A phenylalanine set in a loop, between a tryptophan and a histidine, is the landmark of this site on a DUF5342 family protein from Bacillaceae. The strands beside it present methionine, isoleucine, glutamines and several basic side chains, and another loop supplies a second phenylalanine.

The target sequence, possibly one domain of the protein, is: MFQNFEVKPMFENQYHQRHQFSLKMKGHTYQGIFRNGKIQWFHPTPQSKLEKKVVQQVETKVNDLMTRHLA

The starting design is an 86-residue minibinder: QNFKDAFFSEDFKLFYRFAKNQLEYPDEIEFDEEDMVELFKDWAEAFPKEIKKIILKFIKELLSKKISFKEILEKLIKLIEKYMNQ

Computed backbone of the complex, before any changes:
């Protein structure tokens, strides 16, 4: 589905841990912030470039990857 | 000292990009207002006491509806730029 999933923690040593992540899909790089199962995308967003079904699949996969990363 | 400074610098740059994205692309980027307030609070905790007080004041103004989300983002951007130049 996508390549080069990379994760960096934000504001370590806080209860509200957030992680920045990036991924590449079909030649485009997408970046966002993950916290508590929620994704906040940077521009350009998957919503602006992809069909809604594909965006849902991407967000589901990101949640899965982040859950395993944080485990 | 260098690891902490670099980390805060990266976080400030990331938040700066995020804030500018929100201001520049308001129709494209969705956000949850409650999640954004929590982000601002988390961000405030990364600063020394004097700067933290300023950020918390902006958050209080936002929650009392004295300023909009656009206005708090603009205020935070200006604060970041001043901090990064020190």
């Amino acid at each position: 589905m996508f390549q080069n999933f990379e994760v960096k923690p934000m504001f370590e040593n806080q209860y509200h841990q957030r992680h920045q992540f990036s991924l590449k899909m079909k030649g485009h790089t997408y970046q966002g912030i993950f916290r508590n199962g929620k994704i906040q995308w940077f521009h350009p967003t998957p919503q602006s470039k992809l069909e809604k079904k594909v965006v849902q699949q991407v967000e589901t996969k990101v949640n899965d990857l982040m859950t395993r990363h944080l485990a | 000292q260098n690891f902490k400074d670099a980390f805060f610098s990266e976080d400030f740059k990331l938040f700066y990009r995020f804030a500018k994205n929100q201001l520049e692309y308001p129709d494209e980027i969705e956000f949850d207002e409650e999640d954004m307030v929590e982000l601002f609070k988390d961000w405030a905790e990364a600063f020394p006491k004097e700067i933290k007080k300023i950020i918390l004041k902006f958050i209080k103004e936002l929650l009392s509806k004295k300023i909009s989300f656009k206005e708090i983002l603009e205020k935070l951007i200006k604060l970041i730029e001043k901090y990064m130049n020190q």

Helix 2 of the binder runs from target Met10 and Phe11 to target Phe42 and His43, the following loop passes target Gln40, and helix 3 offers carboxylates to target Arg18 and Arg35. Residues not marked as the target's belong to the binder. Each mutant is compared with the working design, the best one so far. All structures and binding effects are predictions, not experimental observations.

## Mutant 1

The edits p.Asp11Glu, p.Arg17Asp and p.Phe18Val all fall in helix 2. Asp11 touches target Met10 and bonds to the target Phe11 backbone, Arg17 hydrogen-bonds to target Gln31, and Phe18 meets target Gln40. The last two also lie against target Phe42. The combination is predicted to be damaging. No reliable bound arrangement emerges, so a loss of cover around target Phe42 is only a possible cause.

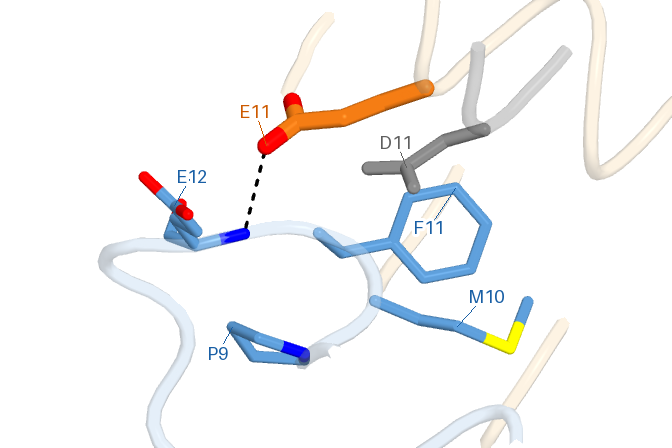
The edit p.Asp11Glu near target Met10, Phe11 and Glu12, with the old side chain gray, the new one orange and target residues blue. These views use one predicted model apiece and draw its polar contacts as dashes; some don't hold up in repeat predictions, and the text doesn't count them.

## Mutant 2

In the loop, p.Asp32Gln replaces an aspartate that forms a salt bridge with target Lys38. Computed binding stays about the same, and the edit is not kept. Gln32 finds no lasting partner, which suggests that this salt bridge is dispensable.

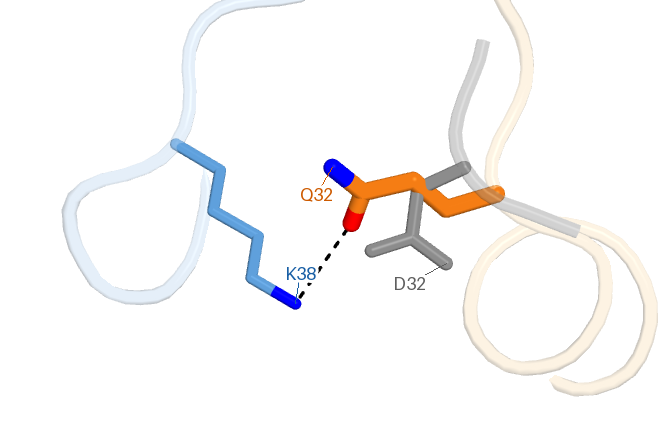
The edit p.Asp32Gln beside target Lys38.

## Mutant 3

This mutant combines p.Leu14Ile and p.Arg17Pro in helix 2 with p.Ala46Ile in helix 3. Leu14 rests on target Met10, Gln20 and Phe42, Arg17 engages target Gln31 and Phe42, and Ala46 has no steady partner. The set is predicted to be tolerated, leaving the working design unchanged. Ile14 loses target Phe42 and Pro17 only grazes it, while Ile46 reaches target Phe11. A gain at one ring may offset a loss at the other.

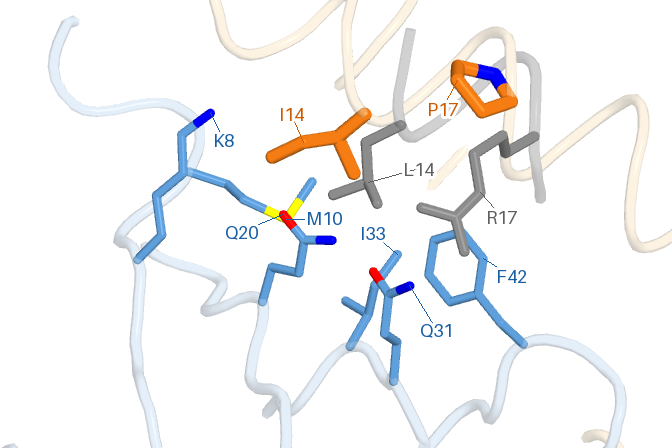
The edits p.Leu14Ile and p.Arg17Pro among target Met10, Gln20, Gln31 and Phe42.

## Mutant 4

The edit p.Glu38Met alters a helix 3 glutamate that only brushes target His16, Arg18 and Arg35. The mutant performs about as well as the working design in silico and is set aside. Met38 settles against target His16 and Arg35, but Glu28 lets go of target Thr45, so the changes may cancel.

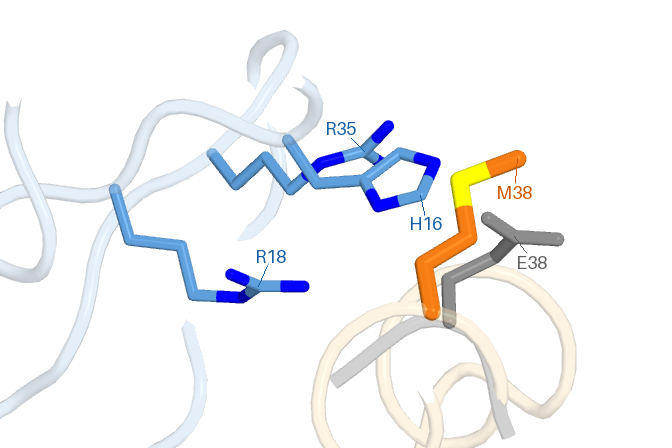
The edit p.Glu38Met with target His16, Arg18 and Arg35.

## Mutant 5

Here p.Asp11Glu accompanies p.Glu28Gln and p.Ala46Ser. Asp11 contacts target Met10 and Phe11, loop residue Glu28 hydrogen-bonds to target His43, Thr45 and Ser48, and Ala46 is unengaged. The edits are expected neither to help nor to hurt, and none is kept. Glu11 bonds to the backbone of target Glu12, close to its like charge, Gln28 merely leans on target His43, and Ser46 stays unengaged. The Glu28 hydrogen bonds appear nonessential in this background.

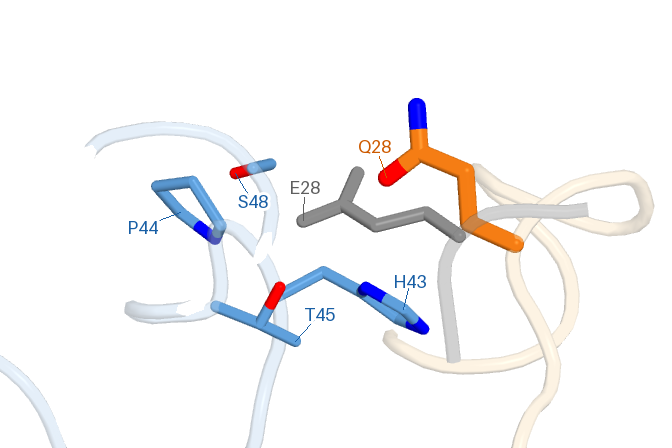
The edit p.Glu28Gln near target His43, Thr45 and Ser48.

## Mutant 6

The edits are p.Asn21Val in helix 2 and p.Asp35Gln and p.Glu38Gln in helix 3. Asn21 bonds to the target His43 backbone, Asp35 pairs with target Arg18 and Arg35, and Glu38 skims the same arginines. Computed binding goes down, and the binder cannot be placed with confidence. Plausibly, valine's inability to form side-chain hydrogen bonds and the removal of two charges facing a basic patch both contribute.

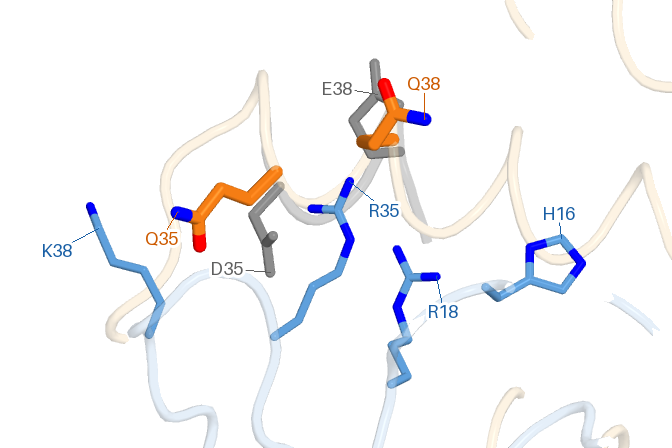
The edits p.Asp35Gln and p.Glu38Gln facing target His16, Arg18, Arg35 and Lys38.

## Mutant 7

The pair p.Phe7Tyr and p.Tyr25Leu changes a helix 1 residue with no regular target contact and a loop tyrosine that lies against target His43 and hydrogen-bonds to it. The mutant underperforms in silico. Without a dependable model of the complex, losing that bond cannot be distinguished from disturbing the binder's fold.

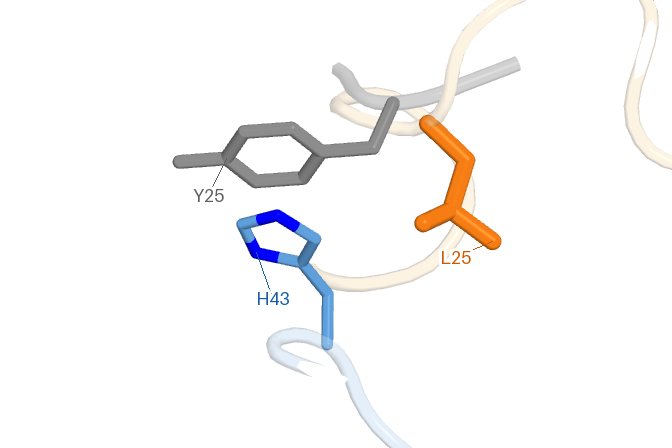
The edit p.Tyr25Leu beside target His43.

## Mutant 8

This mutant joins p.Asn21Asp to p.Trp43Phe. Asn21 touches target His43 and bonds to its backbone, while Trp43 in helix 3 rests on target Phe11. The modelled interface improves greatly, and both edits enter the working design.

Asp21 keeps the backbone bond, adds one to the target His43 side chain and also touches target Phe42. Phe43 retains target Phe11, and Phe15 now reaches target Met10 and Phe11, although Glu28 releases target Thr45. A carboxylate can accept hydrogen bonds through both oxygens, and the smaller ring at position 43 may make room for Phe15. The share owed to each edit is unknown.

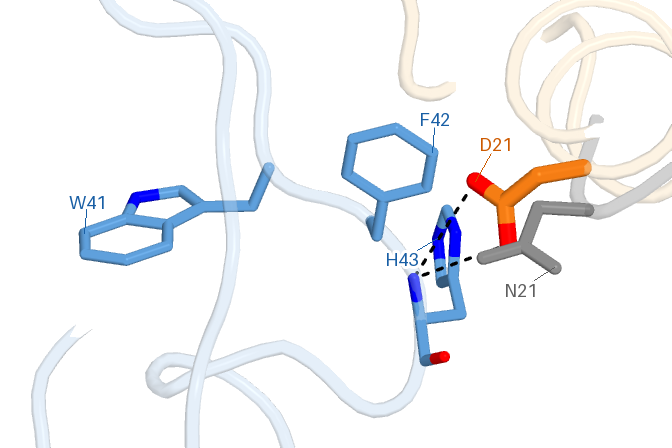
The edit p.Asn21Asp with target Trp41, Phe42 and His43.

## Mutant 9

The edits p.Asp32Gln and p.Ala46Ile return alongside p.Leu62Phe in helix 4. Of the old residues, only Asp32 has a steady partner, target Lys38. The set is predicted to be advantageous and is carried forward. Gln32 lies against that lysine, Ile46 meets target Phe11, and Phe62 makes no lasting target contact. Ile29 and Glu30 also close on target Gln40. Added hydrophobic cover for target Phe11 is a reasonable explanation, though no edit is isolated here.

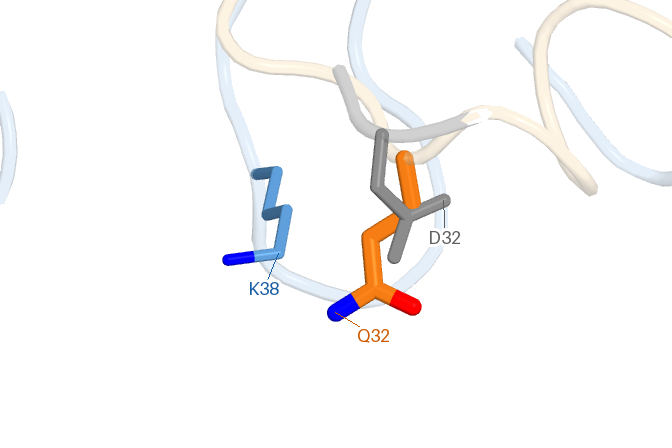
The edit p.Asp32Gln next to target Lys38.

## Mutant 10

On its own, p.Arg17Pro removes the arginine that bonds to target Gln31 and lies along target Phe42. Computed binding goes down sharply. Pro17 hardly reaches the ring, Leu14 loses it too, and Asp35 parts from target Arg35. Proline cannot supply the hydrogen bond and may distort helix 2. Its tolerance in mutant 3 could reflect the different background or the simultaneous arrival of Ile46.

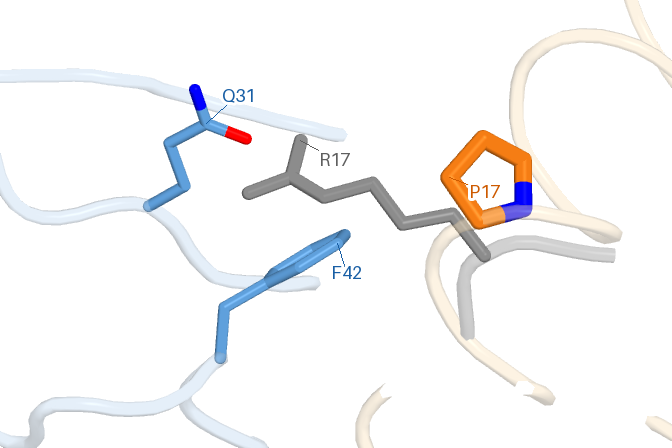
The edit p.Arg17Pro with target Gln31 and Phe42.

## Mutant 11

Pairing p.Leu14Ile with p.Arg17Pro changes two residues that rest on target Phe42 and between them touch target Met10, Gln20 and Gln31. The pair is expected to hurt severely. Only a glancing contact with the ring remains from these positions, and Ile29 and Glu30 no longer lie against target Gln40. Isoleucine evidently does not rescue the proline.

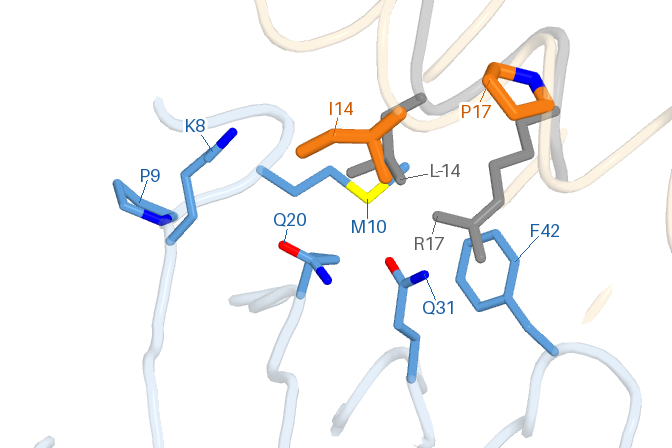
The edits p.Leu14Ile and p.Arg17Pro near target Met10, Gln20, Gln31 and Phe42.

## Mutant 12

The edit p.Met36Ile affects a helix 3 residue with no persistent target contact. The mutant outperforms the working design in silico and replaces it. Ile36 is equally unengaged, while Phe18 loses its contact with target Gln40 and Gln22 its hydrogen bond there. The contacts do not explain the gain, which might come from packing within the binder.

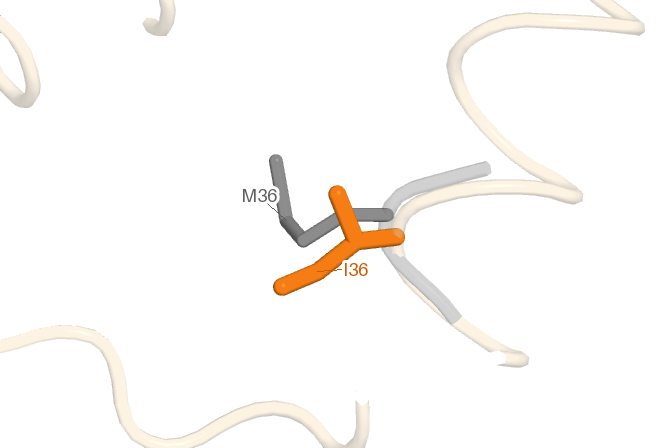
The edit p.Met36Ile, with no target residue near enough to be drawn.

## Mutant 13

The edits p.Gln1Met, p.Gln22Lys and p.Met84Lys fall at the amino terminus, in helix 2 and in helix 5. Only Gln22 steadily touches the target, at target Gln40. The modelled interface deteriorates. Lys22 keeps that contact and adds a bond to the target Trp41 backbone, so the contacts leave the decline unexplained.

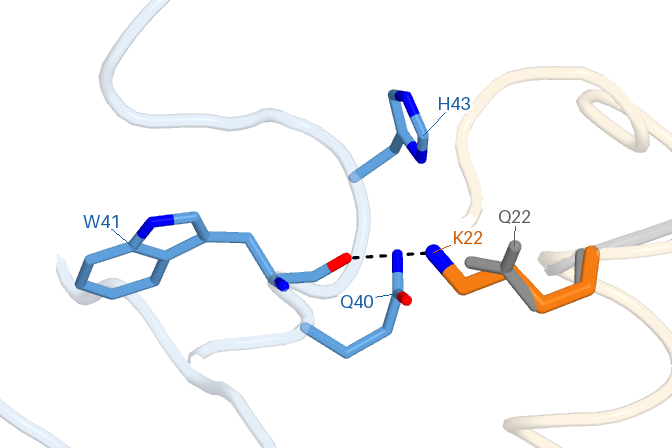
The edit p.Gln22Lys near target Gln40, Trp41 and His43.

## Mutant 14

In the loop, p.Ile29Thr replaces an isoleucine lying against target Gln40. It is predicted to be highly damaging. Thr29 scarcely touches the glutamine, and Phe15 loses target Met10, although Gln32 and Glu45 gain contacts elsewhere. Since threonine keeps the branched shape, the missing nonpolar bulk probably matters, perhaps for seating the loop.

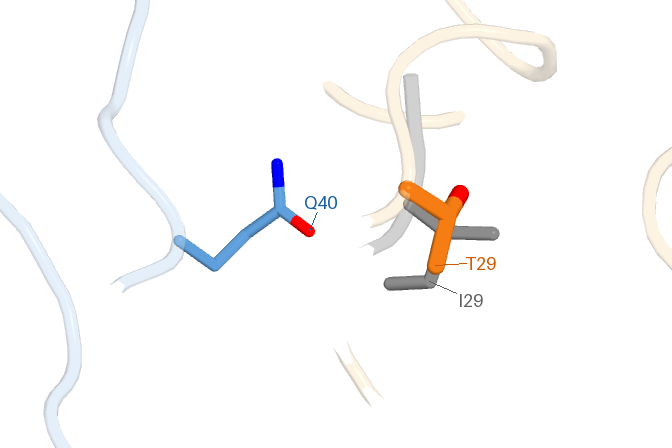
The edit p.Ile29Thr beside target Gln40.

## Mutant 15

Here p.Leu14Ile comes with p.Asn2Ser and p.Glu24Lys. Leu14 spans target Met10, Gln20 and Phe42, whereas Asn2 near the terminus and Glu24 in helix 2 have no regular partners. The mutant underperforms by a wide margin in silico. Ile14 again misses target Phe42, and Phe15 leaves target Met10 and Phe11. Branching near the backbone may fit poorly here, though the other two edits could act indirectly.

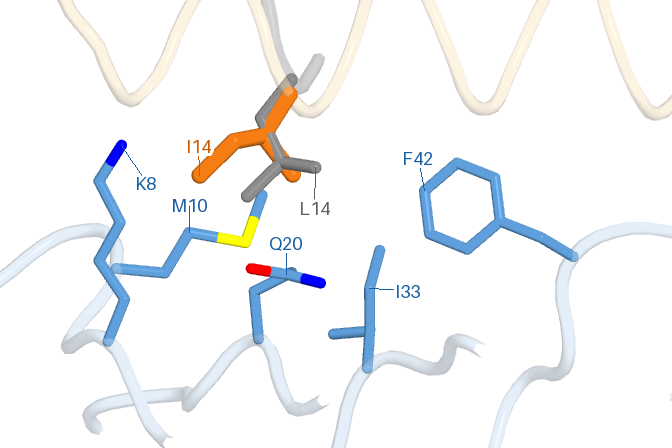
The edit p.Leu14Ile among target Met10, Gln20 and Phe42.

## Mutant 16

This mutant carries p.Asp5Glu, p.Phe15Val and p.Glu28Gln. Asp5 in helix 1 is unengaged, Phe15 covers target Met10 and Phe11, and Glu28 bonds to target His43 and, through its backbone, to target Gln40. Computed binding goes down steeply. Val15 reaches only target Phe11, Gln28 loses both bonds, and Glu30 detaches from target Gln40. Because Gln28 is tolerated in mutant 5, suspicion falls on the small valine, but the loop may matter more in this background.

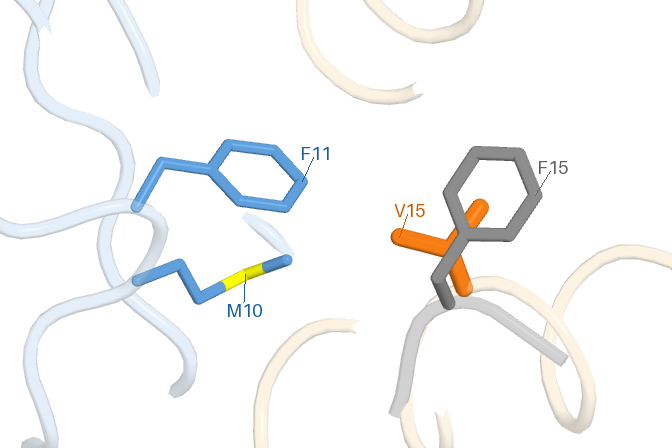
The edit p.Phe15Val with target Met10 and Phe11.

## Mutant 17

The edit p.Arg17Pro recurs with Ile36 now in place, and the arginine it replaces still engages target Gln31 and Phe42. The modelled interface deteriorates markedly. Pro17 only skims the ring, and Leu14 slips off target Gln20 and Phe42. As in mutant 10, the disturbance seems to spread along the helix.

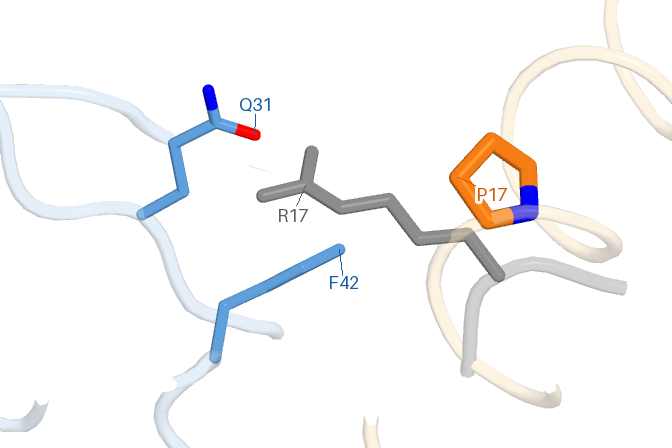
The edit p.Arg17Pro beside target Gln31 and Phe42.

## Mutant 18

Three carboxylates become rings in p.Asp21Trp, p.Glu28His and p.Glu38Tyr. Asp21 and Glu28 hydrogen-bond to target His43, while Glu38 touches target His16 and now pairs with target Arg35. The set is expected to hurt greatly. Trp21 spreads over target Trp41, Phe42 and His43, His28 keeps its backbone bond to target Gln40, and Tyr38 retains target His16. Their bonds to target His43 and the salt bridge are gone, however, and bulk appears to be a poor substitute.

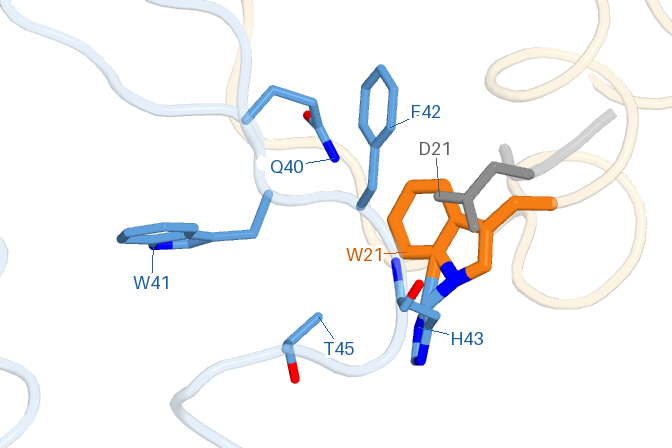
The edit p.Asp21Trp near target Trp41, Phe42 and His43.

## Mutant 19

The edit p.Phe31Asp replaces a loop phenylalanine nestled among target Ile33, Arg35, Lys38 and Gln40. It is predicted to be severely damaging. Asp31 holds no steady contact despite the nearby positive charges, and Phe15 loses target Met10 and Phe11. This spot probably acts as a nonpolar cradle, built from isoleucine and the carbon stems of long polar side chains.

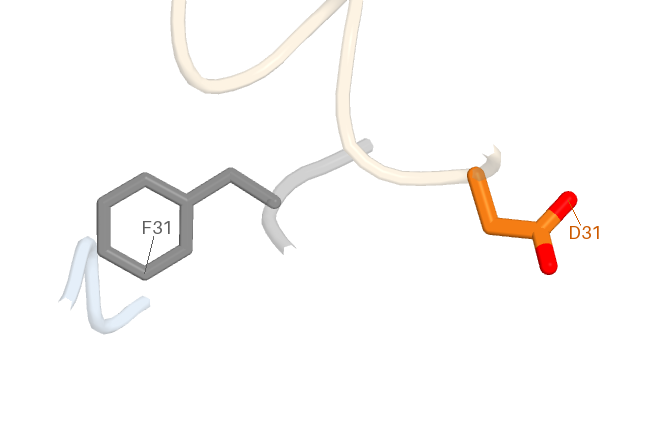
The edit p.Phe31Asp, with the old binder laid onto the new pose and no target residue near enough to be drawn.

## What the target favors

The best design overall is mutant 12: QNFKDAFFSEDFKLFYRFAKDQLEYPDEIEFQEEDIVELFKDFAEIFPKEIKKIILKFIKEFLSKKISFKEILEKLIKLIEKYMNQ

It carries p.Asn21Asp, p.Asp32Gln, p.Met36Ile, p.Trp43Phe, p.Ala46Ile and p.Leu62Phe. It far outperforms the starting design in silico, and its interface is modelled with confidence.

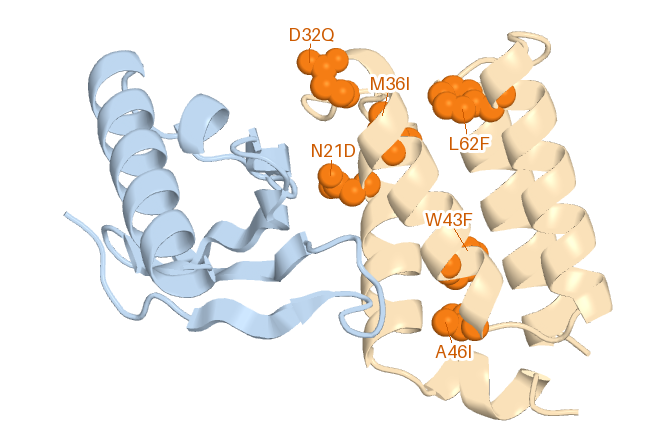
The final complex, with the target pale blue, the binder pale orange and side chains that differ from the start as orange spheres.

The predictions favor a binder that covers both target phenylalanines. Leu14, Arg17 and Phe18 surround target Phe42, with the arginine also bonding to target Gln31, while the aromatic Phe15 and Phe43 and the aliphatic Leu39 and Ile46 gather around target Phe11. In the loop, the models call for large nonpolar side chains, Ile29 against target Gln40 and Phe31 beside target Ile33. Single edits support positions 17, 29 and 31 most directly, along with isoleucine at position 36, which has no steady target contact.

The favored polar contacts rest on evidence from combined edits. Target His43 is best served by hydrogen-bond acceptors, Asp21 and Glu28, with Tyr25 alongside, and target Arg18 and Arg35 by acidic residues on helix 3, although the charges at positions 32 and 38 are each dispensable in the starting design. The predictions argue against proline at 17 and small polar residues at 29 or 31, and less directly against isoleucine at 14, valine at 15, and valine or tryptophan at 21.